# Nanobody variants against the Kribbella PKD domain-containing protein

Target, a PKD domain-containing protein from Kribbella (possibly one domain of it): MLAETKSVVFPGLTVKVQPKDRTLVNFENNVYTDDSKVSSTTVTLLGFPVEVQATPISYTWRFGDGTPALTTSTPGKASPGKEIIHKYLKRGNVRLTVTTNYAARYNVAGTGWQYVPGTVPITGPATPLAIHEAIPVLVDPER

Starting nanobody, the first reference, numbered sequentially along the chain: QVQLQESGGGLVQPGGSLRLSCAASGTNYTIIIMGWYRQAPGKERELVASITKSGFTTYAESVEGRFTISRDNVKNTLYLQMNSLKPEDTAMYYCRDILRGSWGQGTQVTVSS

Folding the sequences together gives this model.
Amino acid sequence: MLAETKSVVFPGLTVKVQPKDRTLVNFENNVYTDDSKVSSTTVTLLGFPVEVQATPISYTWRFGDGTPALTTSTPGKASPGKEIIHKYLKRGNVRLTVTTNYAARYNVAGTGWQYVPGTVPITGPATPLAIHEAIPVLVDPER
Amino acid sequence: QVQLQESGGGLVQPGGSLRLSCAASGTNYTIIIMGWYRQAPGKERELVASITKSGFTTYAESVEGRFTISRDNVKNTLYLQMNSLKPEDTAMYYCRDILRGSWGQGTQVTVSS
Repeated sequence: MLAETKSVVFPGLTVKVQPKDRTLVNFENNVYTDDSKVSSTTVTLLGFPVEVQATPISYTWRFGDGTPALTTSTPGKASPGKEIIHKYLKRGNVRLTVTTNYAARYNVAGTGWQYVPGTVPITGPATPLAIHEAIPVLVDPER
Repeated sequence: QVQLQESGGGLVQPGGSLRLSCAASGTNYTIIIMGWYRQAPGKERELVASITKSGFTTYAESVEGRFTISRDNVKNTLYLQMNSLKPEDTAMYYCRDILRGSWGQGTQVTVSS
């Protein structure tokens, strides 16, 4: 039997990274997410419409390499706009995530907005990235 | 991720009562809108009661006056008090974080003589 999934008001966003899929130790990697937006959804609760608005207000990036999470007010930008840069210092494989921190408010049947204290943190799916070392090519000096 | 775990189901005679609980874990924020759904054999899953963080409640006509939804916002726990149970209330009952779309595993309620 298919599991029922209605609407999702708080989207989990995917980290985009440039270069994609693989990079080098000590290389500047640009991170961003390009689907961040104010979400407005109406759910119906047994005949009562409830309008819900979710506003992204900050983003917590986890780079998967043991460095501290970074919180920004911007979702970043694809090249050439590069806003959020991260370097990896060890070869390996990492999984990047972003947690979108939403401010939320809702309005039951038009009776007035109720503001939710704090934020609603939503972590999106992980993005894999392979980190390689550049290996110098030895040049034979015929002299 | 939010994890929801229902409890309190069982076998009960018509006219009896049960109290369902749903514990939410794995989140540090208050769940904004919670609901109880049920699915009887051969039927689609239906919302039977919902409650907002501010206490606004809704009930399906088939349960209004008999079921009471409540929540503990400190513990992120949802309750459904079911009184005057009828055979047609027999179903698997699920709690849901309606806005995140998360479901519990369900608890069976069976009402039979």

Structures and effects alike are computed, not measured: each effect rests on how a structure prediction model scores the interface.

## Ser50Asp

This variant makes one swap in CDR2, Ser50Asp, and is a much poorer predicted binder than the starting design. The reference is unchanged. In the starting design, the small Ser50 sits against the target's Leu45. With Asp50 the model no longer settles on a reliable placement for the nanobody, so there are no new contacts to read. A likely reason is charge: aspartate brings a negative charge to a spot where the target offers a greasy leucine, which cannot repay the cost of taking that charge out of water.

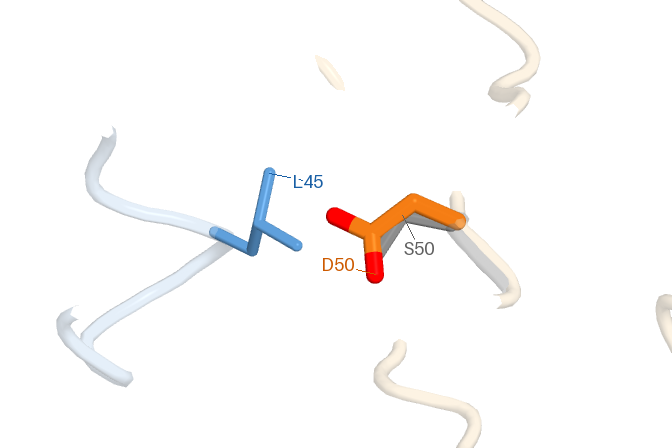
Close-up of Ser50Asp laid onto the starting design's pose, with the old side chain in gray, the new one in orange and the target's Leu45 in blue. These views use one predicted model apiece and draw its polar contacts as dashes; the text follows the consensus of the predictions, so the two can differ.

## Arg100Met

The swap here is Arg100Met, in CDR3. Predicted affinity increases, and the variant becomes the new reference. Arg100 lies against the target's Ile122. Met100 keeps that contact and adds one with the target's Phe10. Nearby, the binder's Lys53 now touches the target's Val116, while Leu99 gives up its contact with the target's Val9. The gain probably reflects polarity: methionine is uncharged and nonpolar, so it suits a phenylalanine and an isoleucine better than arginine does.

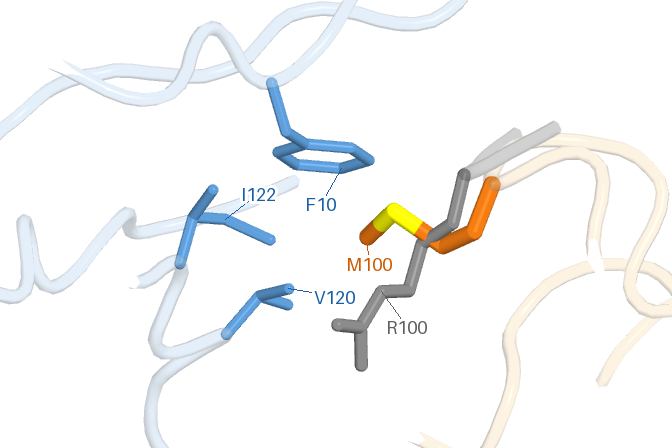
Close-up of Arg100Met with the target's Phe10, Val120 and Ile122.

## Asn28Asp

Asn28Asp changes a CDR1 residue at the edge of the interface. Predicted binding is unchanged, and the reference stays as it is. Neither Asn28 nor Asp28 makes a lasting contact with the target in this pose. The swap adds a negative charge, but with no target residue close by, the charge has little to act on, which fits the flat result.

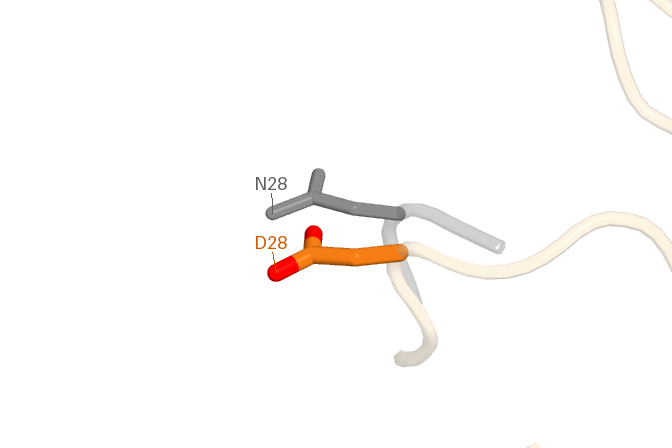
Close-up of Asn28Asp, where no target residue is close enough to be drawn.

## Asn28Asp, Met34Leu and Leu99Ile

This variant combines Asn28Asp and Met34Leu in CDR1 with Leu99Ile in CDR3. Together they are predicted to stabilize the complex, and all three swaps are carried into the new reference.

The nanobody shifts its position on the target. Asp28 now rests on the target's Pro121. Leu34, like Met34 before it, touches nothing on the target. Leu99 packs against the target's Phe10, Val43 and Val52; Ile99 keeps the first two, adds Thr5, and forms a backbone-to-backbone hydrogen bond with the target's Lys6. The binder's Thr30 gains contact with the target's Val116 and Met100 with Lys6, while Lys53 leaves Val116.

Position 99 stays nonpolar among largely nonpolar neighbors, which plausibly helps. Still, the three swaps arrive together, and the contacts cannot say how much each contributes.

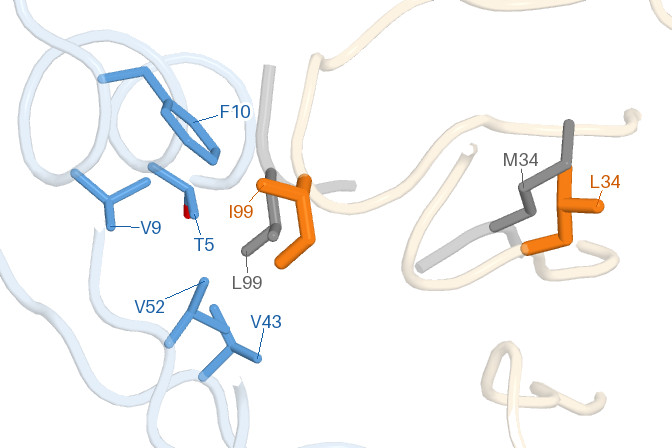
Close-up of Leu99Ile and Met34Leu with the target's Thr5, Val9, Phe10, Val43 and Val52.

## Thr52Asp, Phe56Tyr and Ile99Arg

Two CDR2 swaps, Thr52Asp and Phe56Tyr, are joined by Ile99Arg in CDR3. The variant is predicted to destabilize the complex severely, and the reference stands. In that reference, Thr52 packs on the target's Tyr106, Phe56 on the target's Phe48 and Val108, and Ile99 on Thr5, Phe10 and Val43, with its backbone bonded to Lys6. None of this can be followed into the variant, because its predicted placement is unreliable. Arg99 would put a positive charge beside Phe10 and Val43, a probable source of trouble, but the trial does not separate it from the other two swaps.

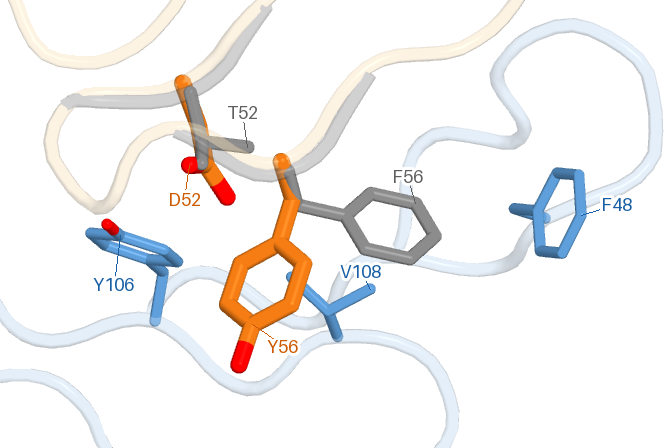
Close-up of Phe56Tyr and Thr52Asp laid onto the reference's pose, with the target's Phe48, Tyr106 and Val108.

## Lys53Tyr

Lys53Tyr is a single swap in CDR2. It is a better predicted binder and becomes the reference. Lys53 touches the target's Tyr106 and Pro117. Tyr53 keeps only Pro117, but its neighbor Thr52 gains a hydrogen bond to Tyr106. Aromatic rings generally pack well on proline, so exchanging a flexible charged chain for a ring is a reasonable explanation. Counting the contacts of residue 53 alone would miss it.

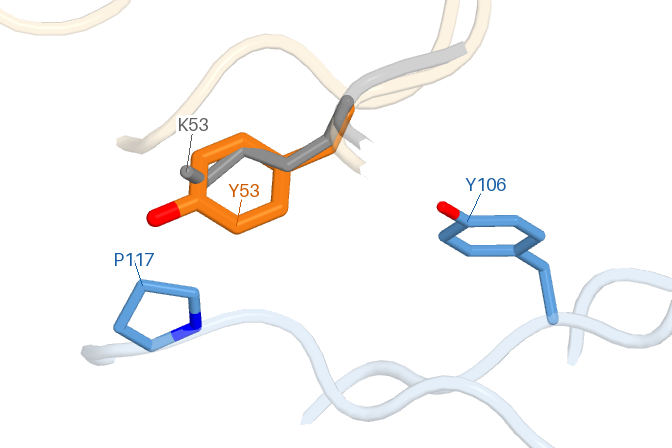
Close-up of Lys53Tyr with the target's Tyr106 and Pro117.

## Tyr59Phe

Tyr59Phe removes one hydroxyl group near the end of CDR2. Predicted binding is essentially unchanged, so the swap is not carried forward. Tyr59 only grazes the target's Leu46, and Phe59 does the same. The ring remains, and the lost hydroxyl has no recorded bond to the target, so there is little here to gain or lose.

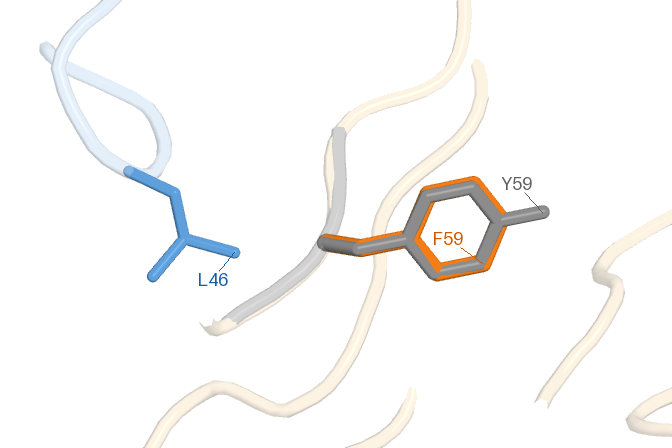
Close-up of Tyr59Phe with the target's Leu46.

## Ile33Pro

In CDR1, Ile33Pro replaces a flexible nonpolar side chain with a rigid ring. Predicted affinity is far lower, and the reference keeps Ile33. Both residues pack on the target's Leu45, so the direct contact does not explain the drop. What disappears is the hydrogen bond between the binder's Thr52 and the target's Tyr106. Proline restricts the backbone and cannot donate a backbone hydrogen bond, so the damage may lie in the nanobody's own loop rather than at Leu45.

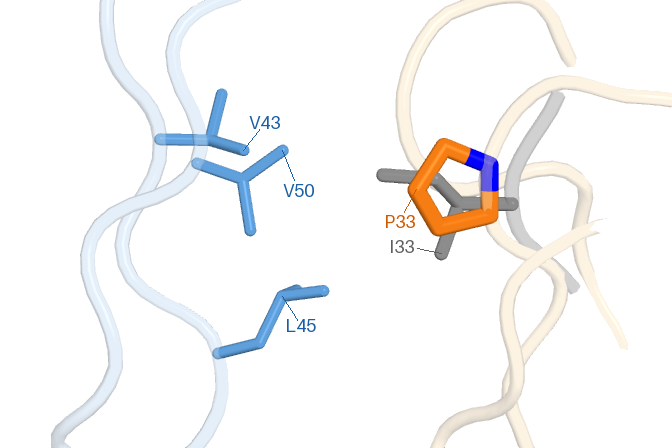
Close-up of Ile33Pro with the target's Val43, Leu45 and Val50.

## Ile32Val, Tyr53Ser and Met100Gly

This variant trims three side chains: Ile32Val in CDR1, Tyr53Ser in CDR2 and Met100Gly in CDR3. It is a far poorer predicted binder, and none of the swaps is kept.

Val32 still reaches the same target residues as Ile32: Phe10, Tyr106 and Val116. Ser53 trades packing on Pro117 for a hydrogen bond to Tyr106. Gly100 has no side chain to replace Met100's contacts with Lys6 and Phe10. Elsewhere, the binder's Asp28 leaves Pro121, Ser54 leaves Gln114, and Thr30 loses its hydrogen bond to the backbone of Pro117.

The missing nonpolar surface at 53 and 100 is a likely cause, though the swaps are not tested apart.

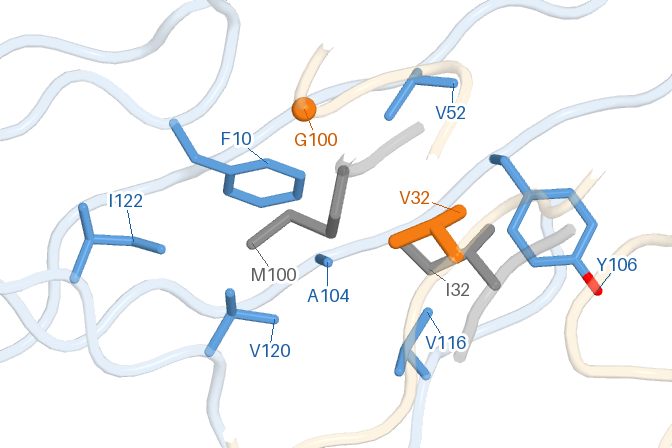
Close-up of Ile32Val and Met100Gly with the target's Phe10, Val52, Ala104, Tyr106, Val116, Val120 and Ile122.

## Tyr29Arg

Tyr29Arg puts a positive charge in CDR1. Predicted binding is reduced, and Tyr29 stays in the reference. Both side chains pack on the target's Val120, so contact alone is not enough. Three contacts vanish elsewhere: Asp28 with Pro121, Ser54 with Gln114 and Arg96 with Leu2. The loss of the aromatic ring may be what matters, since arginine covers the same valine with a longer, charged chain.

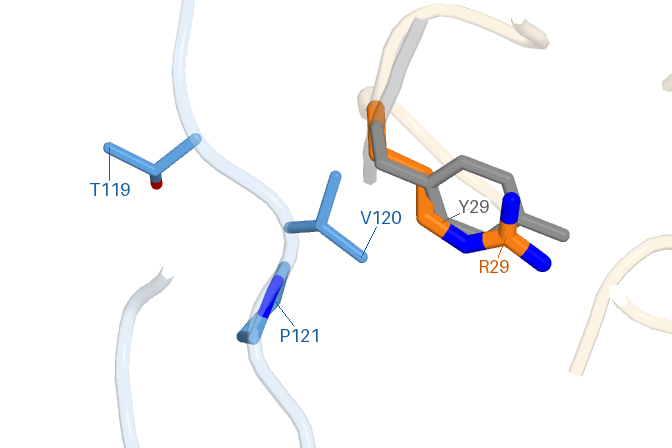
Close-up of Tyr29Arg with the target's Thr119, Val120 and Pro121.

## Ser54Asn

Ser54Asn enlarges a small polar residue in CDR2. The variant is a poorer predicted binder and is not adopted, even though residue 54 itself gains contacts. Asn54 keeps both hydrogen bonds to the target's Tyr106, one from its backbone and one from its side chain, then adds packing on Tyr106 and a hydrogen bond to Gln114. Against that, Asp28 loses Pro121, Arg96 loses Leu2 and Ile99 loses Thr5. The bulkier side chain may disturb the fit around it, but the contacts do not prove this.

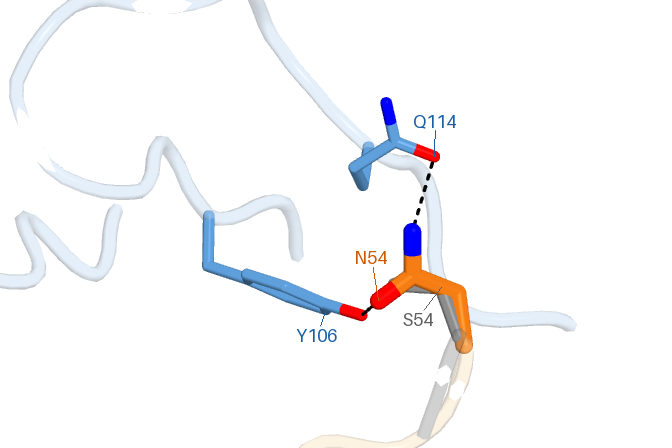
Close-up of Ser54Asn with the target's Tyr106 and Gln114.

## Arg96Lys

At the start of CDR3, Arg96Lys exchanges one positive residue for another. Predicted affinity holds level, and the reference is retained. Arg96 packs on the target's Leu2; Lys96 makes no lasting contact. That contact therefore seems to contribute little. This helps in reading Tyr29Arg and Ser54Asn, where it also disappears: its loss alone is unlikely to account for their poorer predictions.

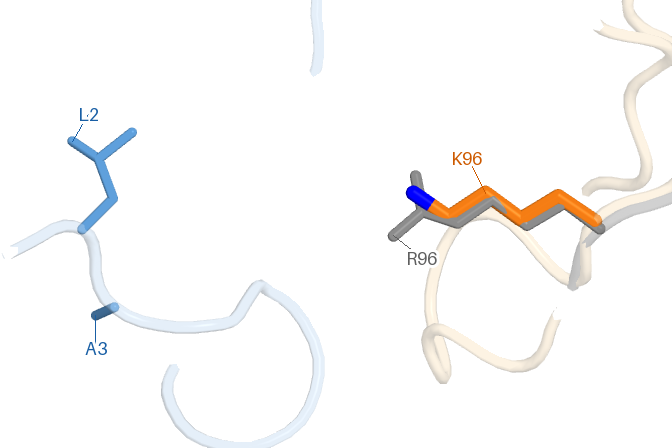
Close-up of Arg96Lys with the target's Leu2 and Ala3.

## Tyr29Leu

Tyr29Leu returns to the CDR1 position beside Val120, this time with a nonpolar side chain. Predicted affinity decreases, and Tyr29 remains. Leu29 no longer reaches the target. Its neighbor Thr30 moves into the gap, packing on Val120 and hydrogen bonding to the backbone of Thr119 instead of Pro117, while Ile32 picks up Ala104. These gains do not offset the loss. Leucine and arginine differ in charge but both lack tyrosine's aromatic ring, which is the simplest account of why each falls short.

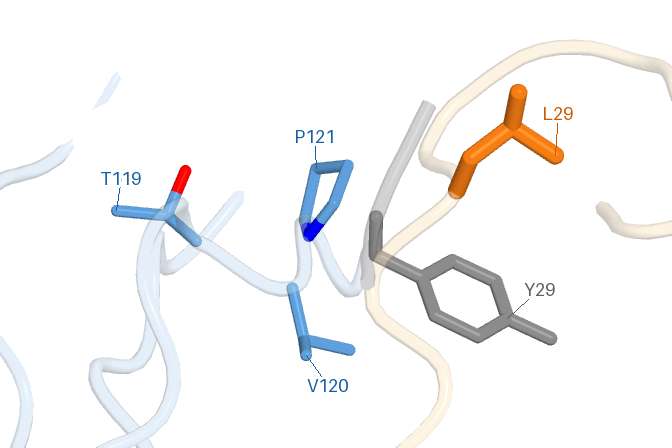
Close-up of Tyr29Leu with the target's Thr119, Val120 and Pro121.

## Ser50Asn

Ser50Asn tests an uncharged but larger polar side chain in CDR2. It is predicted to destabilize the complex, and Ser50 is kept. Ser50 only brushes the target's Leu45, whereas Asn50 packs on it more fully. Meanwhile Asp28 loses Pro121 and Arg96 loses Leu2. More contact with Leu45 is evidently not better here. Asparagine and aspartate are both bulkier than serine and place a strongly polar group near a leucine, which could explain both results at this position.

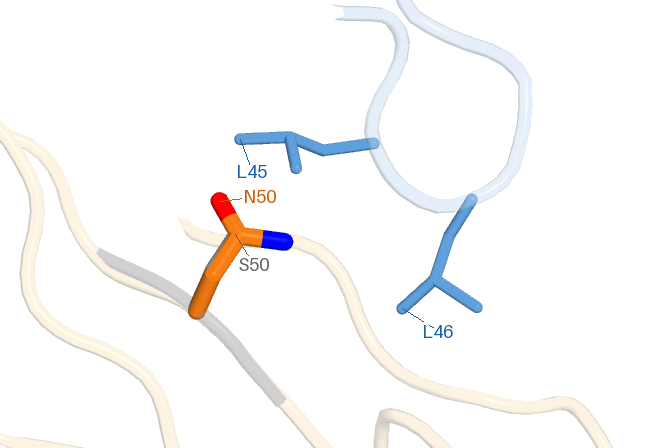
Close-up of Ser50Asn with the target's Leu45 and Leu46.

## Tyr29Ile, Thr58Val and Arg96Ser

Here Tyr29Ile in CDR1 is combined with Thr58Val in CDR2 and Arg96Ser in CDR3. The result is a much poorer predicted binder, and the reference is untouched. The reference has Tyr29 on the target's Val120, Thr58 on Leu45, Leu46 and Phe48, and Arg96 on Leu2. The variant has no dependable predicted placement, so its contacts offer no explanation. Removing the ring at 29 fits the pattern of the two single swaps there, but the share owed to Val58 or Ser96 remains unknown.

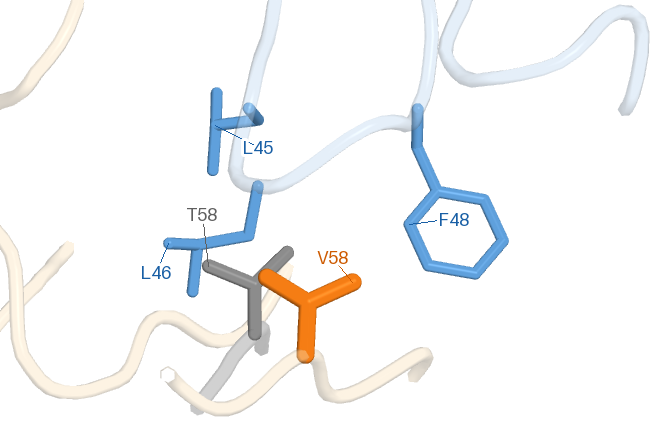
Close-up of Thr58Val with the target's Leu45, Leu46 and Phe48.

## Thr58Ser

Thr58Ser removes a single methyl group in CDR2. Predicted binding is about the same, and Thr58 stays. Thr58 packs on the target's Leu45, Leu46 and Phe48. Ser58 keeps the last two and replaces packing on Leu45 with a side-chain hydrogen bond to that residue's backbone. The new bond may make up for the lost methyl contact.

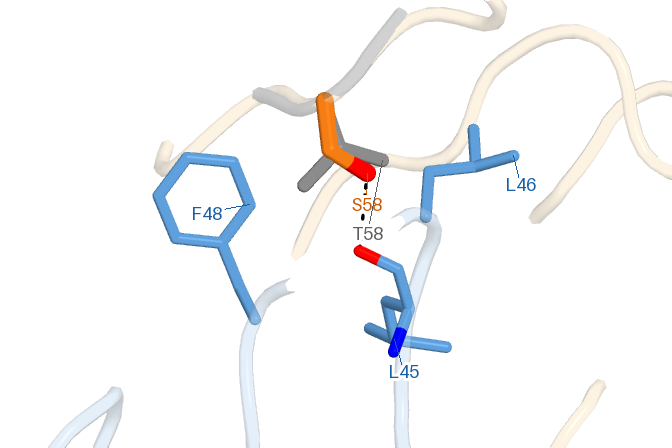
Close-up of Thr58Ser with the target's Leu45, Leu46 and Phe48.

## The final design

The last reference, set by Lys53Tyr, is the best design overall. It carries Asn28Asp, Met34Leu, Lys53Tyr, Leu99Ile and Arg100Met, and its predicted affinity is far higher than that of the starting nanobody.

Final nanobody: QVQLQESGGGLVQPGGSLRLSCAASGTDYTIIILGWYRQAPGKERELVASITYSGFTTYAESVEGRFTISRDNVKNTLYLQMNSLKPEDTAMYYCRDIIMGSWGQGTQVTVSS

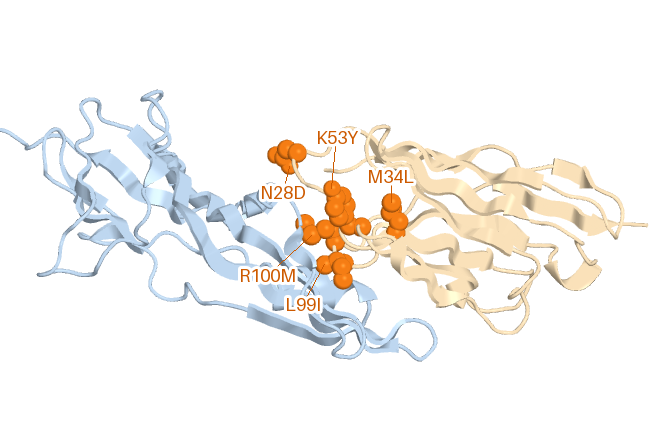
The whole final complex, with the target in pale blue, the binder in pale orange and the side chains that differ from the start as orange spheres.

## What this target wants from a binder

The predictions favor a mostly nonpolar binding surface with a few well-placed polar groups. In CDR3, position 100 favors methionine over arginine beside the target's Phe10. Position 99 appears to suit a nonpolar residue near Phe10 and Val43, though isoleucine's benefit and arginine's harm are both seen only in combinations.

Aromatic side chains are favored at two places: tyrosine at 53, against Pro117, and tyrosine at 29, against Val120, where arginine and leucine each do worse alone. In CDR2, positions 50 and 54 favor small serine. Asparagine is worse at both, and aspartate at 50 is worse still. Ser54 also supplies hydrogen bonds to Tyr106. At 33, isoleucine is favored and proline is best avoided.

Some positions are forgiving of close relatives: phenylalanine at 59, lysine at 96 and serine at 58 leave the prediction about level. Thr52 and Phe56 make contacts worth preserving, but their swaps are never tested alone, so their individual importance stays open.

The broader lesson is to match the character of the surface before counting contacts. Asn54 and Asn50 both gain local contacts and still give poorer predictions.